User: What surface does this antibody Fv cover on its target, an SCP2 domain-containing protein from Actinomycetota?

Target: MSYPFLSEEWMSAARAIREKYADQVPEVEADLRINQVIQEVPFGDGEVESYLDTSSGKVVMELGSLDEPDVTITTDYDTARALFVDQDPAIAMQAFMNGKVKVQGDMMKLMAMQTALPSNEFSEKIAQEIKDITEG

Starting Fv: VH: QVQLVQSGAEVKKPGASVKVSCKASGYNIADHDTNWMRQAPGQGLEWMGWIILSRRETKYADKFQGRVTFTLDTSISTAYMELSRLRSDDTAVYYCARIDLYEDDPFDYWGQGTLVTVSS VL: DVVMTQSPLSLPVTLGQPASISCRSSQSDGLFSWLHFAHWYLQKPGQSPQLLIYKTIDRFSGVPDRFSGSGSGTDFTLKISRVEAEDVGVYYCMQIWGLKLTFGQGTKLEIK

Predicted structure:
């Protein structure tokens, strides 16, 4: 069963996937709080706000926004899917260089997370299962 | 208007320490990160580490961990790099720099360099 | 740690001809790999390094448009469309990854 990226159904399914493997993924020691503003969304009023928060030791991703984020990322729907679901580095780099990704706030925290998010085989399973539930 | 002025050349014996200063003009060093690099004669650039103010953190390159210390004196807008237990292969030009490449208005400025010679 | 590997390490060029320098990052993909950029510096003889290109393609203020950068994945290129005498020096690529800066070995550009 697949769902539109960032729909409420997608968010619920993605949360369930992360919870399924919660005891098997490494704890996140770094504290990163990111708000995401996604524009040109093909449903609703055309804009979605979501956030990523690792301050609890787990990766939490939900609809809504944090009051004092470290970073706010603004981009469009297709770019966001490429960045966070497809994880295609060539497309992601091109989007950033073309100004499709606006980053406001603590860029140093983003760079710190490049080596601070531990990963194992279950982290890879989560990423693949989230990709599998996302409408293409 | 923006300047990073470093202290003068130094000659040291093996086992000594050296402390290089880097005075910022045109901005306050307490407001921006400071990087340290070195370059041995005829060799490439080598990053030594930086002070990251937004994270209240100092990061040292692994090679220098335990021998290098970065400090700030914000009252005079000056950064310091101290390298201890010097060896002859620490002979190099040492640079401080402000490198902010992901801002809307990028900034890259290096001090003039400080030659440190370690010889017996 | 990231390793930045430059090629060639020595680059003799005839005045007015193009030059190209490659740089490869050892860093593989991961979360936030979209911040996988190269930055390019020129160190002229007797001078401190100066920034030419940042974020892979952006020219720093005051850099002539004969300098250009490109990249895809872990492979990055600096090009000089027509080499001038003032372009002599050592070129370094650099990457910021995980709050560490890593320089390439340097490419010495000389007029032959």
């Amino acid at each position: 069963m697949s769902y539109p990226f960032l729909s409420e159904e997608w968010m619920s399914a993605a949360r369930a996937i992360r919870e399924k493997y919660a005891d098997q993924v490494p704890e996140v020691e770094a504290d990163l709080r990111i708000n995401q503003v996604i524009q040109e969304v093909p449903f609703g009023d055309g804009e979605v706000e979501s956030y990523l928060d690792t301050s609890s030791g787990k990766v939490v991703m939900e609809l809504g926004s944090l009051d004092e984020p470290d970073v706010t990322i603004t981009t469009d729907y297709d770019t966001a899917r490429a960045l966070f679901v497809d994880q295609d580095p060539a497309i992601a780099m091109q989007a950033f260089m073309n100004g499709k990704v606006k980053v406001q706030g603590d860029m140093m925290k983003l760079m710190a997370m490049q080596t601070a998010l531990p990963s194992n085989e279950f982290s890879e399973k989560i990423a693949q299962e989230i990709k599998d539930i996302t409408e293409g | 208007q923006v300047q990073l002025v470093q202290s003068g050349a130094e000659v040291k014996k093996p086992g000594a320490s050296v402390k290089v200063s880097c005075k910022a003009s045109g901005y306050n060093i307490a407001d921006h990160d400071t990087n340290w690099m070195r370059q041995a004669p005829g060799q490439g650039l080598e990053w030594m580490g930086w002070i990251i103010l937004s994270r209240r953190e100092t990061k040292y390159a692994d090679k220098f961990q335990g021998r290098v210390t970065f400090t700030l004196d914000t009252s005079i807008s000056t950064a310091y790099m101290e390298l201890s237990r010097l060896r002859s292969d620490d002979t190099a030009v040492y640079y401080c720099a402000r490198i902010d490449l992901y801002e809307d208005d990028p900034f890259d400025y290096w001090g003039q360099g400080t030659l440190v010679t370690v010889s017996s | 740690d990231v390793v930045m590997t430059q090629s060639p390490l020595s680059l003799p060029v005839t005045l007015g001809q193009p030059a190209s320098i490659s740089c490869r990052s050892s860093q593989s993909d991961g979360l936030f790999s979209w911040l996988h950029f190269a930055h390019w510096y020129l160190q002229k003889p007797g001078q401190s390094p100066q920034l030419l290109i940042y974020k892979t393609i952006d020219r720093f203020s005051g850099v002539p448009d004969r300098f250009s950068g490109s990249g895809s994945g872990t492979d990055f290129t600096l090009k000089i469309s027509r080499v001038e005498a003032e372009d002599v020096g050592v070129y370094y690529c650099m990457q910021i990854w995980g709050l560490k800066l890593t320089f390439g070995q340097g490419t010495k550009l000389e007029i032959k």

Reply: It covers a mostly helical, methionine-rich patch. The light chain lies across target P89, M93, F96, M97 and L110, while the heavy chain meets M107, M108 and M111. All structures and outcomes here are computed, with no binding measured. Numbering runs sequentially along each chain.

User: What does light T56V do?

Reply: It is predicted to be helpful. Valine keeps threonine's contact with target M97 but replaces a hydroxyl with a methyl. Light F32 gains a backbone hydrogen bond to target Q114, light S72 bonds to the backbone of target A90, and light F37 reaches target M93, although light W34 loses some packing. The benefit may therefore be indirect. This mutant becomes the baseline.

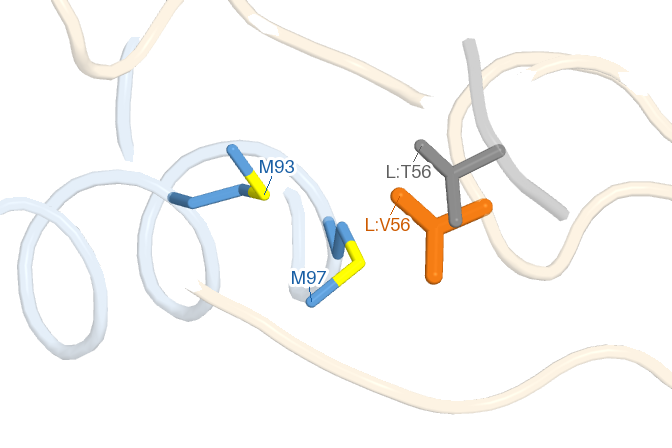
Light T56V is shown near target M93 and M97, with the old side chain gray, the new one orange and target residues blue. Here and below, any dashes link polar atoms that lie close in one sampled model; the discussion ignores those that don't recur across predictions.

User: And light L35K?

Reply: This substitution is computed to be strongly unfavorable. Leucine rests against target M107 and L110, whereas the lysine mutant cannot be placed reliably on the target. Burying a charge among those nonpolar side chains is probably too costly.

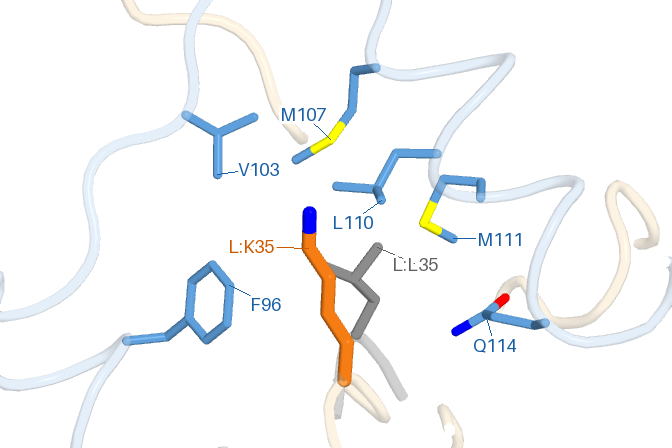
Light L35K is shown among target F96, M107, L110 and M111.

User: What about light F37I?

Reply: It is predicted to diminish binding. Phenylalanine spans target M93 and F96, but isoleucine reaches only F96. Nearby, light W34 loses target F96 and light L35 loses target M107, suggesting that a side chain branched close to the backbone supports this cluster less well.

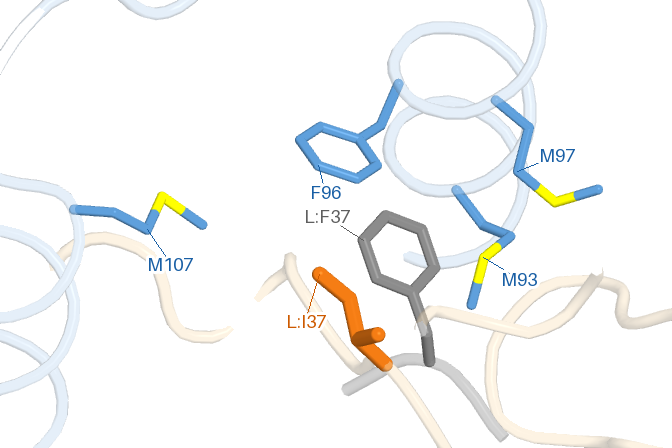
Light F37I appears beside target M93, F96 and M97.

User: How does light L101Y fare?

Reply: The change is computed to be favorable and is carried forward. Neither residue at this CDR-L3 position makes a lasting target contact. Light W34 picks up target M93 and V101, but the contacts do not explain how tyrosine would cause that.

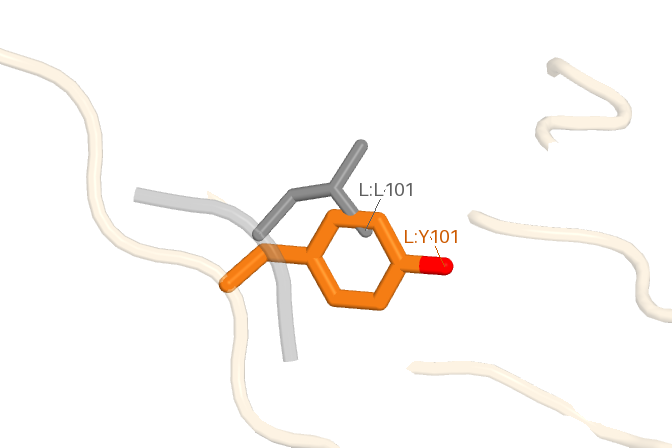
Light L101Y is shown with no target residue close enough to draw.

User: Suppose heavy Y102D comes with light F32Y?

Reply: Together they are predicted to be harmful. In CDR-H3, aspartate keeps target M107 but gives up M111. In CDR-L1, tyrosine retains target I34 and L110, trades L32, M113 and L117 for I73 and F84, and loses the backbone hydrogen bond to Q114. Both substitutions add polarity in greasy surroundings, so either could be responsible.

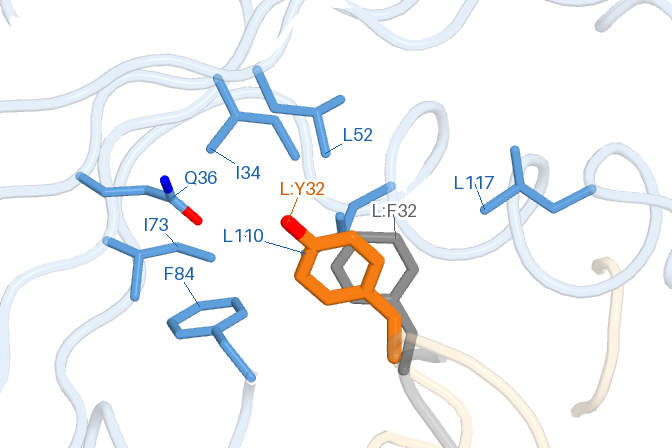
Light F32Y is shown with target I34, I73, F84, L110 and L117.

User: And heavy Y102N alone?

Reply: This mutant is predicted to diminish binding. Like aspartate, asparagine touches target M107 but misses M111. A short polar side chain seems a poor replacement for a ring that lies against both methionines.

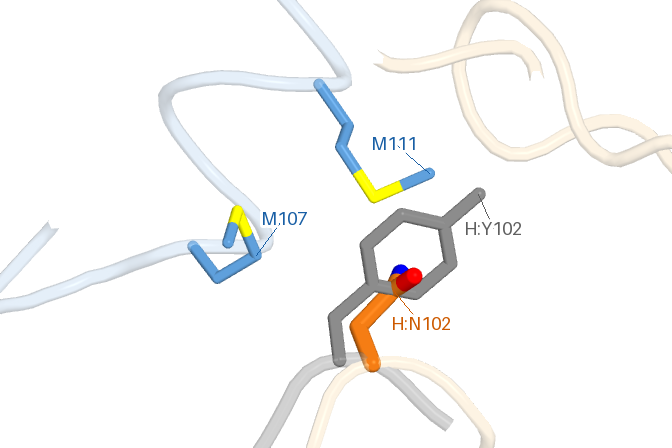
Heavy Y102N appears next to target M107 and M111.

User: What happens with light S33V plus light F37L?

Reply: The pair is predicted to boost binding, and both join the baseline. Serine only grazes target P89 and M93, while valine settles against P89. Leucine keeps phenylalanine's contacts with target M93 and F96 and adds M97, which light I57 lets go. Light L31, W34 and L35 also gain packing. A closer nonpolar fit is plausible, though neither substitution can take the credit alone.

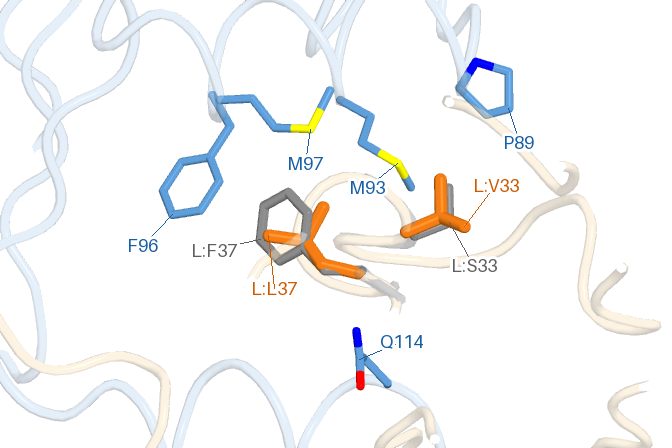
Light F37L and S33V are shown with target P89, M93, F96 and M97.

User: How about light S28T with light L35Y?

Reply: That combination is computed to be very unfavorable. Threonine loses serine's faint touch on target P89. Tyrosine meets target F96, M107 and L110 just as leucine does, but light L31 loses target M113, and light F32 loses target I34 and its bond to Q114. The bulkier ring may displace the neighboring loop, although its effect is not isolated.

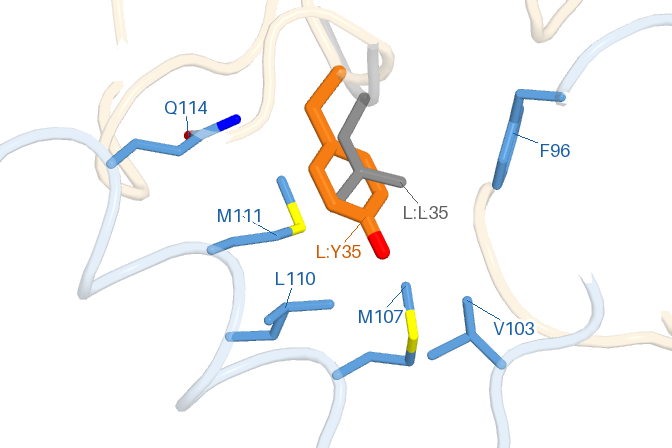
Light L35Y sits among target F96, M107 and L110.

User: Does heavy F107E matter?

Reply: It is predicted to be harmless, with no gain either, so the baseline stands. Neither side chain at this CDR-H3 position consistently touches the target, which may be why the charge is tolerated.

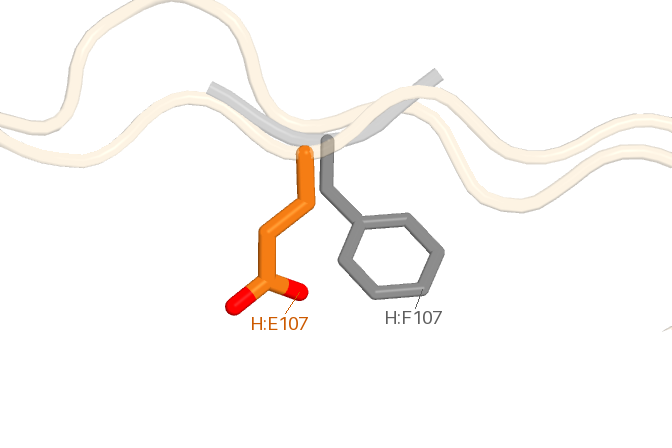
Heavy F107E is shown without target residues, as none lies near enough.

User: What of heavy Y102L together with light W34Y?

Reply: They are predicted to diminish binding sharply. The heavy-chain leucine preserves contact with target M107 and M111. The light-chain tyrosine keeps target L83, A92 and F96 but loses tryptophan's reach to I73, M93, V101 and V103. Light S72 also parts from target A90, and light L37 from target M97. Losing the broad indole ring looks the likelier cause, but the pairing leaves that unproven.

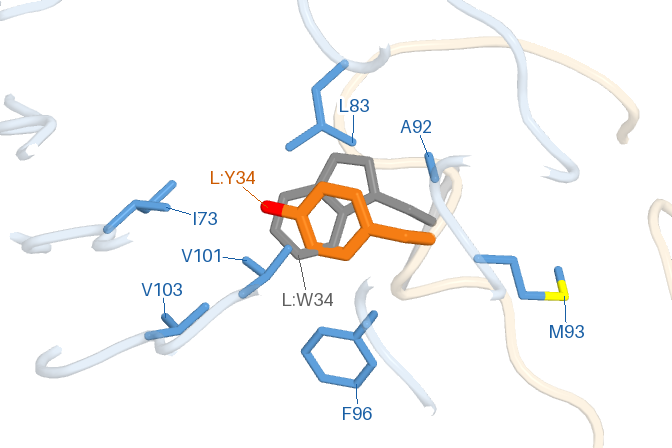
Light W34Y is shown amid target I73, L83, A92, F96, V101 and V103.

User: And light V33I?

Reply: This one is computed to be neutral. Isoleucine keeps target P89 and extends to M93, while light F76 loses that same methionine. The exchange may simply cancel out, and valine stays.

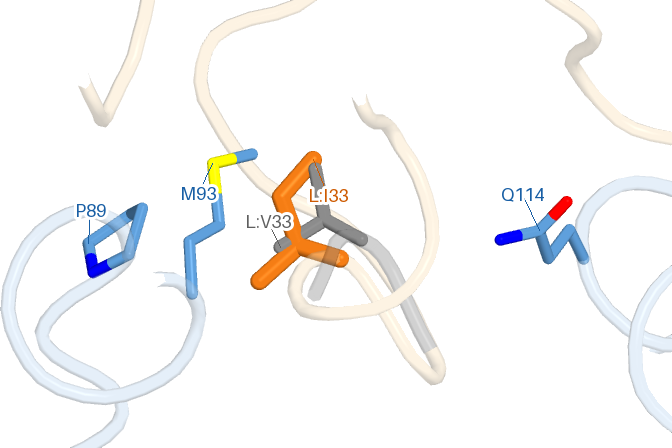
Light V33I appears near target P89, M93 and Q114.

User: What does light K55T change?

Reply: Predicted binding is about the same, and the substitution is not kept. Lysine and threonine both merely brush target M97 from CDR-L2. Light I57 regains contact with that methionine, without evident benefit.

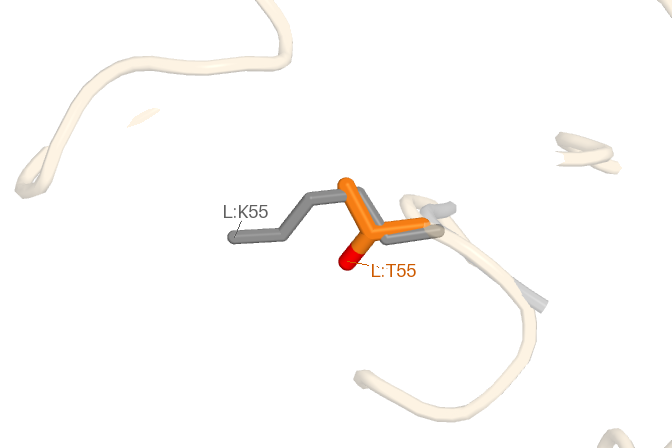
Light K55T is pictured with no target residue in drawing range.

User: How does light L99Y do?

Reply: It is predicted to be harmful. This CDR-L3 leucine nestles against target M108, M111 and A112, whereas tyrosine only skims A112. Contacts also shift around light L31 and F32, both of which lose target M113. The long, flat ring apparently fits this spot less well than a compact aliphatic group.

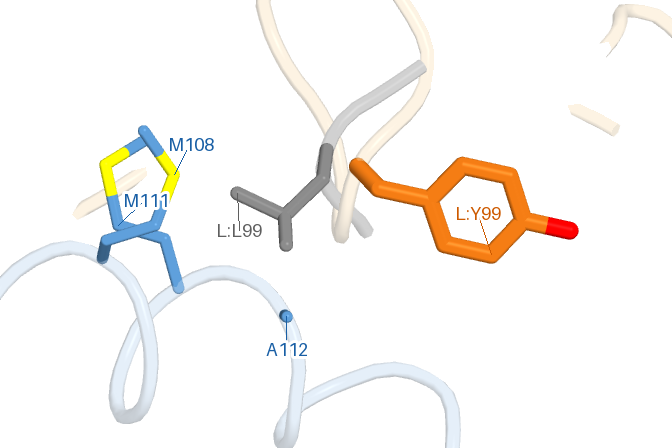
Light L99Y is shown beside target M108, M111 and A112.

User: What about heavy W50F with light L37Y?

Reply: This mutant is computed to be highly unfavorable. In CDR-H2, phenylalanine maintains tryptophan's contact with target M108. The light-chain tyrosine holds target F96 but loses M93 and M97, while light W34 loses target M93 and light S72 its bond to target A90. Tyrosine's hydroxyl may be hard to accommodate where phenylalanine and leucine fit, though the heavy substitution could contribute.

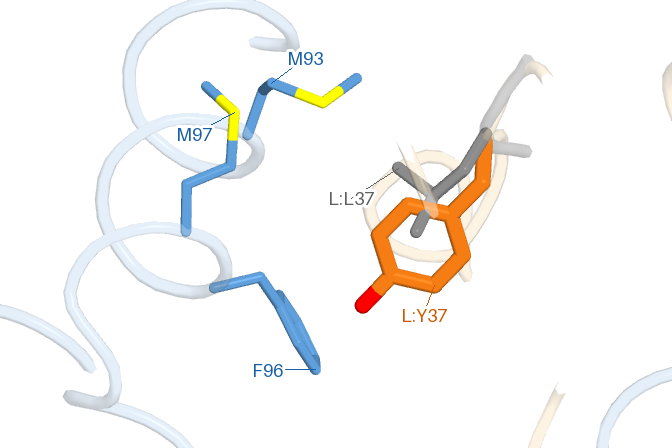
Light L37Y appears with target M93, F96 and M97.

User: And light V56T, restoring the starting residue?

Reply: The reversal is predicted to be harmless, and the baseline keeps valine. Either residue contacts target M97. With threonine, heavy Y102 gains target F96 and light I57 gains target M97, while light F76 loses target M93. Valine's earlier advantage thus seems to depend on the surrounding sequence.

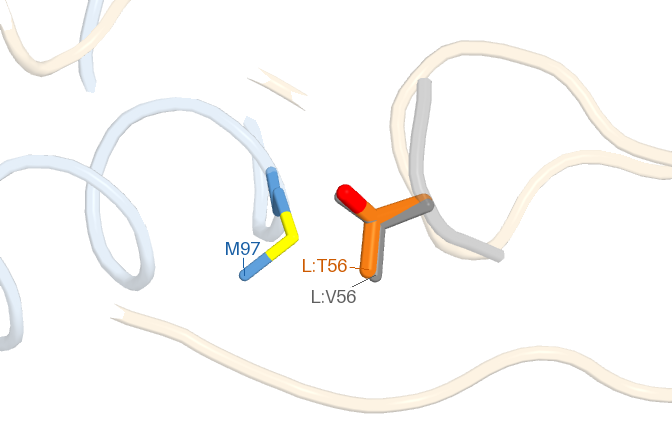
Light V56T is shown next to target M97.

User: Which design comes out best overall?

Reply: The baseline carrying light S33V, F37L, T56V and L101Y, a combination computed to be far more favorable than the start.

Its sequence: VH: QVQLVQSGAEVKKPGASVKVSCKASGYNIADHDTNWMRQAPGQGLEWMGWIILSRRETKYADKFQGRVTFTLDTSISTAYMELSRLRSDDTAVYYCARIDLYEDDPFDYWGQGTLVTVSS VL: DVVMTQSPLSLPVTLGQPASISCRSSQSDGLFVWLHLAHWYLQKPGQSPQLLIYKVIDRFSGVPDRFSGSGSGTDFTLKISRVEAEDVGVYYCMQIWGLKYTFGQGTKLEIK

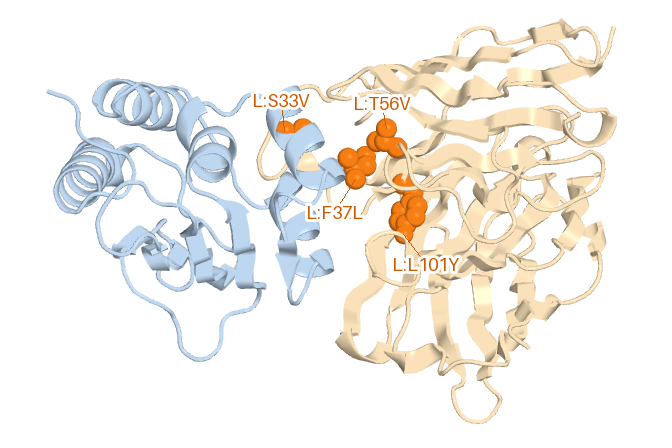
The whole final complex shows the target in pale blue and the binder in pale orange, with side chains that differ from the start as orange spheres.

User: So what does this target want from a binder?

Reply: The predictions favor nonpolar side chains of well-matched shape. Aromatics suit light 32, where phenylalanine meets target L32, I34, L110 and M113, and light 34, where tryptophan stretches across target I73, F96 and V103. Leucines suit light 35, 37 and 99, against the methionine-rich helices. Valine or isoleucine serves at light 33, over target P89, and tyrosine is favored at light 101 despite lacking steady contact. Heavy W50, I52 and R55 cover target M108, with heavy R55 also forming a salt bridge to target D106, and heavy 102 appears to need enough reach for both target M107 and M111.

Light 55, light 56 and heavy 107 tolerate the alternatives tried in the best design. The predictions argue against lysine at light 35, isoleucine at light 37, tyrosine at light 99 and short polar residues at heavy 102. Tyrosine at light 32, 34, 35 or 37 also looks risky, though that evidence comes only from paired substitutions.